Student: The target is a GntR family transcriptional regulator from a Bacillota bacterium: MDIVLSSKSPLPIYKQIEECIKSDILSRKLKGDEPLPSIRQLASSLKISVITIKNAYEELEKDGFIYSCPGKGFYVCFFTEAQLRLYKKAIVKQTIENQMSYLRPMGISEEEIKDVFKNVK

The starting nanobody, numbered sequentially along its chain, is: EVQLVESGGGLVQPGGSLRLSCAASGRTSSIKAMAWFRQAPGQEREFVAGIVVSNGNTLYADSVRGRFTNSRDNSKNTLYLQMNSLRAEDTAVYYCAAIDNSNLALLVLPRSLDYWGQGTLVTVSS

The predicted pose of the binder on its target:
């Protein structure tokens, strides 16, 4: 598990932790049913408050990336390849739609956009 | 509190069609995205289709793309699933689910959904 925090990021620290863990899950670096460090262990390791780690873990649990077992801690949810593929497809689709909503009022044609995408590596 | 009630399930022959409905009641303003899931006996719930309320952005599982159409009547707070060209493997209990979040990607993850209906059984059998 690789957590890199930046004071230059516009994201709150708990959100940076959340995104790092989410990225490791989506890339299979963290596997289904794998235990996460305890809140106290991770807070000590990163030298940040317990409440910050708790907030990150609570958001990951709310979003369905991790689950808790009473008395045992937190674990990574299991995802099939199909679920991960659909999740990534949804992110791409939502990102593109957000950009299209920005571009449409500018009068930029779909043809111009498709032409640019032909040259994207 | 939000309540979701599915209807429209039943027995249908392969190649047939069904239309499922999911009526939302209660704090419907907190519903930002909705999805259909299904669960066959002995299997985990799987994502079928999702829609973001504000912009109609949709996502379909590969197994149903081109056969199922997800739509929503915003004035009635009702989600629909038109199922065409039904196959035996579509046999399942179909669940409606909703979340107070416009993130399409979260709809794929069943643990992220805030509200669930009771389910409606669809049986595709000769």
């Amino acid at each position: 598990m690789d957590i890199v925090l930046s004071s230059k990021s516009p994201l709150p620290i708990y959100k940076q932790i959340e995104e790092c863990i989410k990225s490791d899950i989506l890339s299979r670096k963290l596997k289904g049913d794998e235990p996460l460090p305890s809140i106290r262990q991770l807070a000590s390791s990163l030298k940040i408050s317990v409440i910050t780690i708790k907030n990150a873990y609570e958001e990951l649990e709310k979003d369905g990336f991790i689950y808790s077992c009473p008395g045992k801690g937190f674990y990574v949810c299991f995802f099939t390849e199909a679920q991960l593929r659909l999740y990534k497809k949804a992110i791409v689709k939502q990102t593109i739609e957000n950009q299209m909503s920005y571009l449409r009022p500018m009068g930029i044609s779909e043809e111009e956009i498709k032409d640019v995408f032909k040259n994207v590596k | 509190e939000v309540q979701l009630v599915e209807s429209g399930g039943g027995l249908v022959q392969p190649g047939g069609s069904l239309r499922l409905s999911c009526a939302a009641s209660g704090r419907t303003s907190s519903i930002k995205a909705m999805a259909w899931f299904r669960q066959a006996p002995g299997q985990e719930r799987e994502f079928v289709a999702g829609i973001v309320v504000s912009n109609g952005n949709t996502l379909y599982a590969d197994s149903v793309r081109g056969r199922f159409t997800n739509s929503r009547d915003n004035s009635k707070n009702t989600l629909y699933l038109q199922m065409n060209s039904l196959r035996a493997e579509d046999t399942a209990v179909y669940y409606c689910a909703a979340i107070d979040n416009s993130n399409l990607a979260l709809l794929v993850l069943p643990r992220s959904l805030d509200y669930w209906g009771q389910g409606t059984l669809v049986t595709v059998s000769s």

Tutor: Every structure and outcome here comes from computational prediction, not measurement.

Student: The first candidate is D114->Q in the binder's CDR3, where the aspartate has no lasting target contact. What happens?

Tutor: It ranks higher and becomes the parent. Q114 only grazes the target's K62. Elsewhere, binder L104 gains contact with target Q94, while binder D62 loses its salt bridge to target R85. These contacts don't clearly explain the gain.

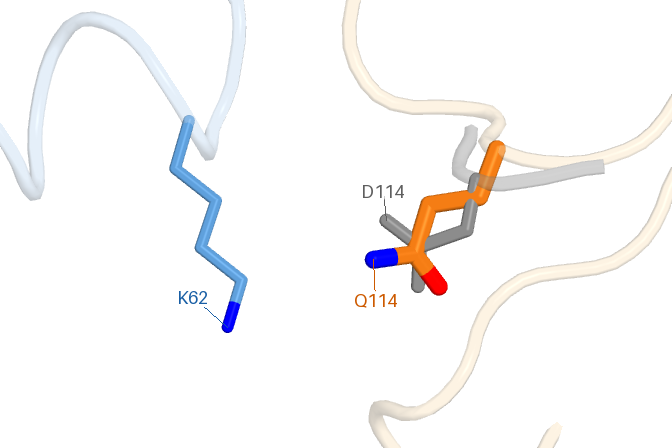
D114->Q near the target's K62, with the old side chain gray, the new one orange and target residues blue. Throughout, dashed lines are the polar contacts of just the one model drawn; a bond that most other predictions lack is treated as absent in the text.

Student: What about A105->R? This CDR3 alanine rests against the target's Y87 and A90.

Tutor: That is predicted to impair binding. The arginine hydrogen bonds to Y87 and touches I91, but comes close to the target's K22. Like-charge repulsion and extra bulk may both count against it.

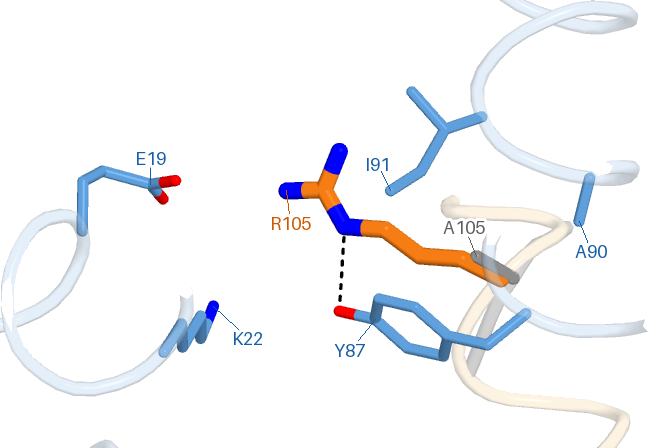
A105->R with target residues E19, K22, Y87, A90 and I91.

Student: V108, also in CDR3, lies against the target's Q83 and L86. How does V108->M fare?

Tutor: It ranks far lower. Methionine keeps both contacts and adds target Y87, and the binder's D62 salt bridge returns. The contacts leave the drop unexplained, though a compact, branched side chain may hold the loop better.

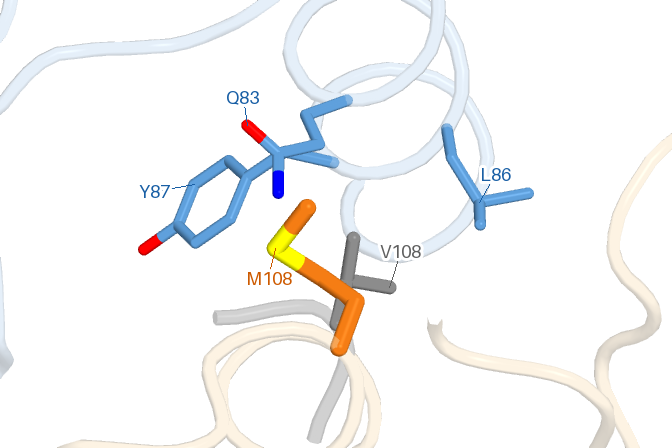
V108->M with target residues Q83, L86 and Y87.

Student: Next come two CDR3 swaps together, D100->E and R111->K. D100 brushes the target's K62, and R111 leans on its C77.

Tutor: The modelled interaction gets weaker. E100 has no steady contact, and K111 only skims the target's G64 and C77. Both charges are preserved, so shape probably matters, but neither swap can be blamed alone.

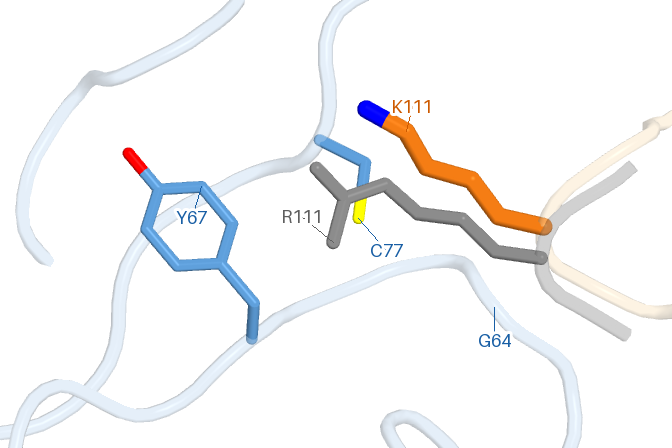
R111->K with target residues G64, Y67 and C77.

Student: And R111->F by itself, at that same contact with target C77?

Tutor: It is predicted to be highly damaging. Phenylalanine still meets C77, while binder S112 loses contact with target D63. Touching C77 seems insufficient; arginine's reach and broad polar tip may be what suits this spot.

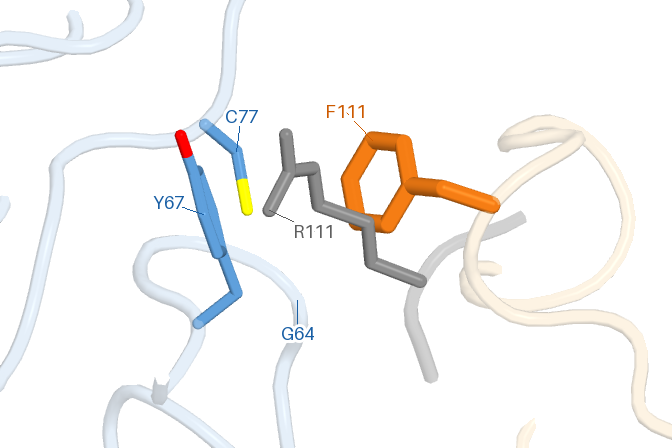
R111->F with target residues G64, Y67 and C77.

Student: What of A105->G with S112->A? In the parent's CDR3, A105 touches target Y87 and A90, and S112 touches target D63.

Tutor: The pair is predicted to boost binding, and both swaps carry forward. G105 makes only faint contact with the target's Y87, A90 and I91, and A112 stays against D63. The binder's D62 regains its salt bridge, though its F47 leaves target L86. Glycine may let the loop settle more comfortably against the helix, but the credit belongs to the pair.

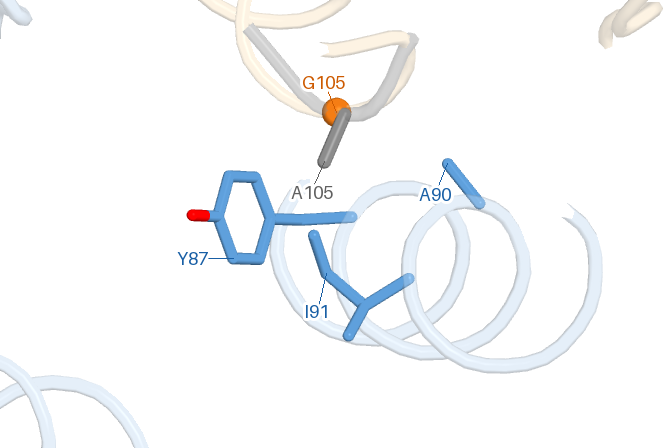
A105->G with target residues Y87, A90 and I91.

Student: CDR3's L104 sits against the target's A90 and Q94, and its backbone hydrogen bonds to Q94. What does L104->S do?

Tutor: This candidate ranks lower. Serine keeps the backbone bond and adds another hydrogen bond to Q94, but gives up leucine's snug contacts. The polar gain apparently can't replace that nonpolar surface.

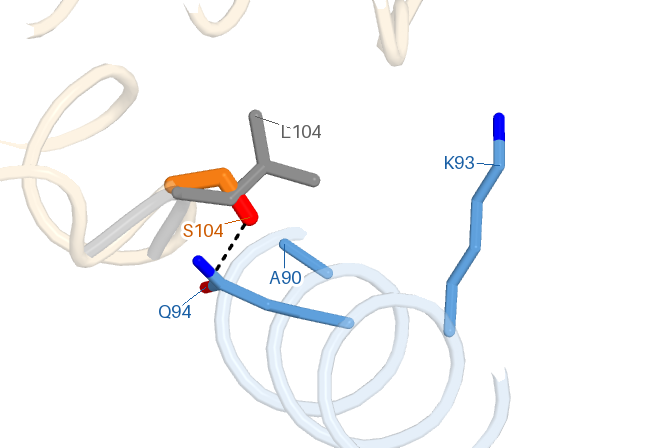
L104->S with target residues A90, K93 and Q94.

Student: Now R111->H with A112->I. The parent's R111 lightly touches target K62, G64, Y67 and C77, while its A112 rests on D63.

Tutor: Together they are predicted to diminish binding sharply. H111 hydrogen bonds to the G64 backbone, and I112 contacts D63 and G64. However, binder L109 loses target F65, and binder L104 loses its side-chain contact with Q94. The loop may be displaced, by either swap or both.

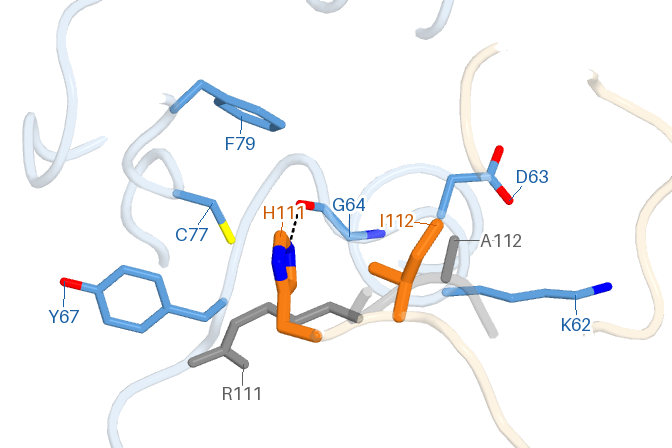
R111->H and A112->I with target residues K62, D63, G64, Y67, C77 and F79.

Student: L106 in CDR3 lies against the target's acidic D63. How about L106->R?

Tutor: The modelled interaction weakens, even though arginine forms salt bridges with the target's E59 and D63 and touches its K62. The binder's D62 bridge disappears, and its V108 trades target Q83 for Y87. Fitting the longer side chain may shift the loop at a cost the new bridges don't repay.

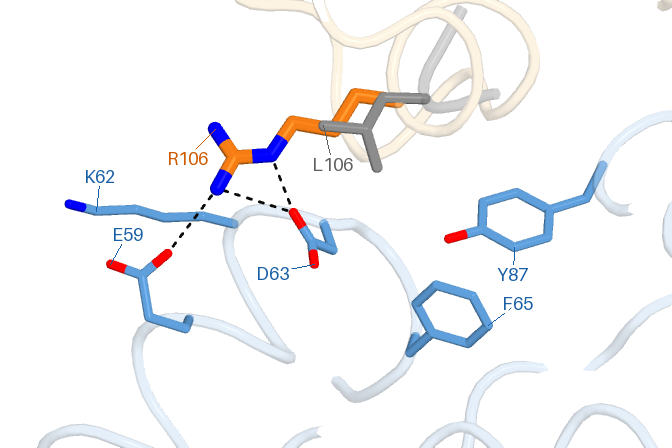
L106->R with target residues E59, K62, D63, F65 and Y87.

Student: And L106->Y, replacing the same leucine beside target D63?

Tutor: That ranks much lower. Tyrosine hydrogen bonds to the target's K22 and D63 and presses against F65 and Y87. Yet the same losses appear at binder D62 and V108. Both replacements are larger and more polar than leucine, which suggests the site favors a moderate nonpolar side chain.

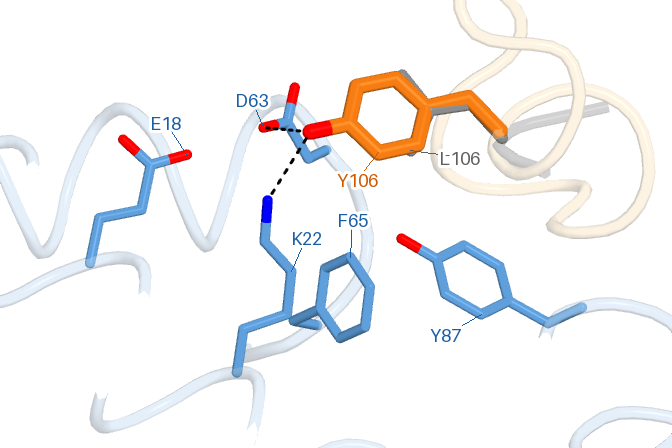
L106->Y with target residues E18, K22, D63, F65 and Y87.

Student: Another candidate combines N103->D and A112->S in CDR3. N103 skims target Y87, I91 and Q94, and A112 contacts D63.

Tutor: The combination is predicted to be damaging. D103 still brushes Y87 and Q94, and S112 keeps D63, but the binder's D62 bridge and V108's contact with Q83 go. The new charge or the restored hydroxyl could be responsible, so this doesn't isolate alanine's value at 112.

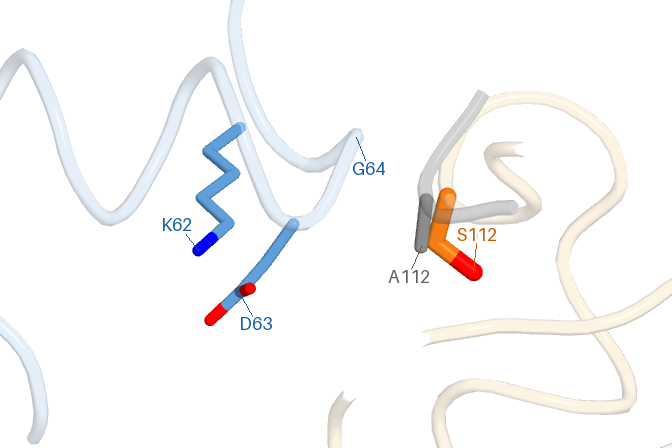
A112->S with target residues K62, D63 and G64.

Student: What about L104->T, at the leucine that contacts target A90 and Q94?

Tutor: Binding is predicted to be greatly impaired. Threonine hydrogen bonds to Q94, but leucine's close contacts and backbone bond are lost, and binder A112 leaves target D63. New hydrogen bonds from the binder's N101 and G105 don't compensate. As with serine, a short polar residue seems a poor substitute here.

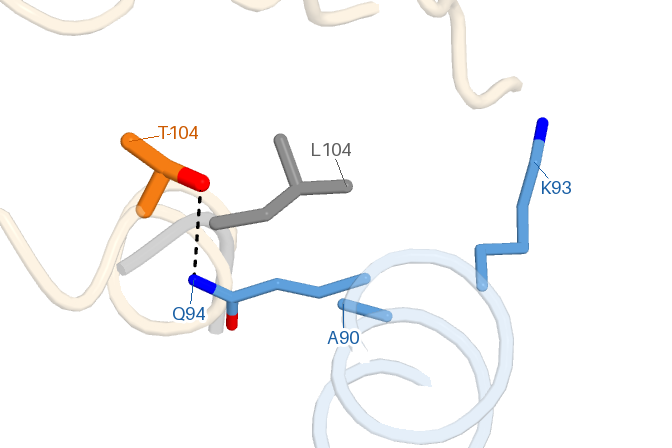
L104->T with target residues A90, K93 and Q94.

Student: L109 in CDR3 nestles among the target's F65, F79 and Y87. What happens with L109->R?

Tutor: It falls far below the parent in rank. Arginine hydrogen bonds to the target's G64 backbone and keeps F79, but loses F65 and Y87. A charged group is probably ill suited to this aromatic patch.

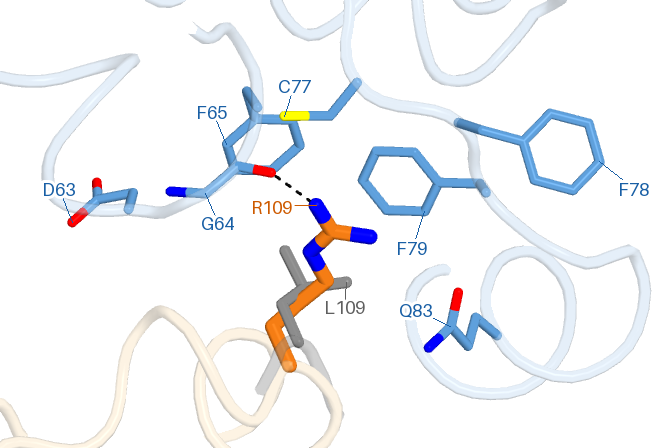
L109->R with target residues D63, G64, F65, C77, F78, F79 and Q83.

Student: And L109->W, among those same three target rings?

Tutor: The modelled interaction gets stronger, making this the new parent. Tryptophan keeps all three, adds target G64 and hydrogen bonds to the D63 backbone. Binder R111 also gains hydrogen bonds to the backbones of target G64 and F78. The broad indole likely fills the patch while its NH secures the edge.

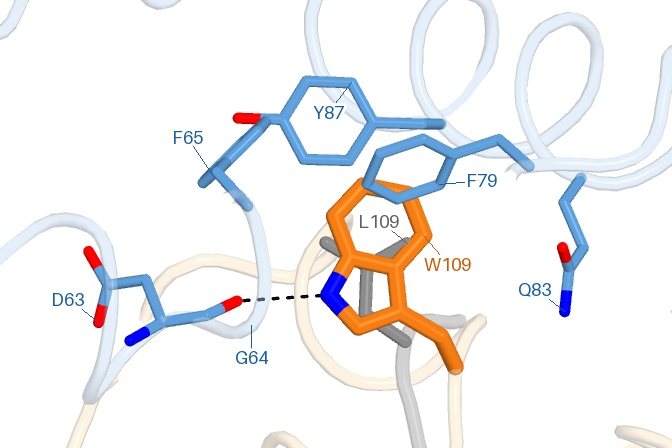
L109->W with target residues D63, G64, F65, F79, Q83 and Y87.

Student: What does G105->V do? The binder's glycine has only slight contact with target Y87, A90 and I91.

Tutor: It is predicted to diminish binding severely. Valine makes firm contact with all three, but binder S102 loses its backbone bond to Q94, V108 loses Q83 and W109 loses F65. Given arginine's result too, a side chain larger than alanine probably pries the loop from its seat.

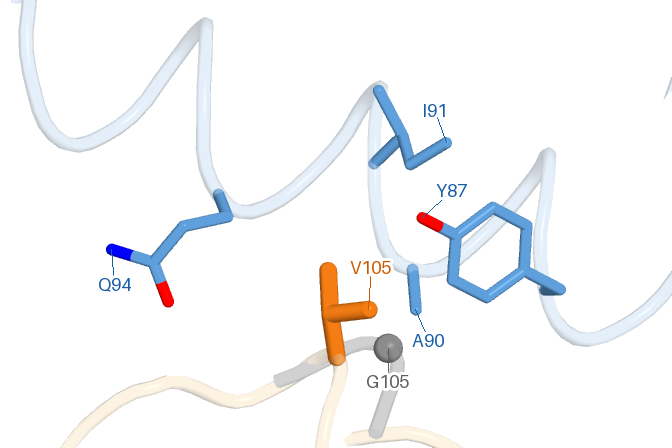
G105->V with target residues Y87, A90, I91 and Q94.

Student: Which design comes out best overall?

Tutor: The one carrying D114->Q, A105->G, S112->A and L109->W. It ranks far higher than the start, and its interface is predicted with confidence: EVQLVESGGGLVQPGGSLRLSCAASGRTSSIKAMAWFRQAPGQEREFVAGIVVSNGNTLYADSVRGRFTNSRDNSKNTLYLQMNSLRAEDTAVYYCAAIDNSNLGLLVWPRALQYWGQGTLVTVSS

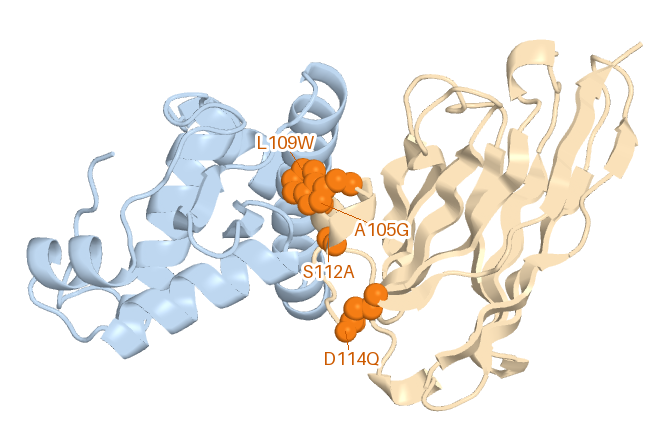
The whole final complex, with the target pale blue, the binder pale orange and side chains that differ from the start as orange spheres.

Student: So what does this target want from a binder?

Tutor: The predictions favor an interface carried mainly by CDR3. They favor tryptophan at 109 against the target's F65, F79 and Y87, and arginine at 111 bonding to the backbone of target G64 and F78. Around these, they prefer leucine at 104 by target A90, leucine at 106 by D63 and F65, and valine at 108 by Q83 and L86. Small residues suit 105 and 112, though glycine and alanine arrive only as a pair, and glutamine outranks aspartate at 114 for unclear reasons.

In the final model, binder D100 forms a salt bridge with target K62, the backbones of binder S102 and L104 bond to Q94, and CDR2 residues 57 to 59 lie along the helix bearing K89, A90, K93 and E97.

The predictions disfavor bulk at 105, short polar residues at 104, larger ones at 106 or 108, positive charge at 109 and replacing arginine at 111. Extra contacts often accompany a lower rank, so judge each swap by what the whole loop keeps.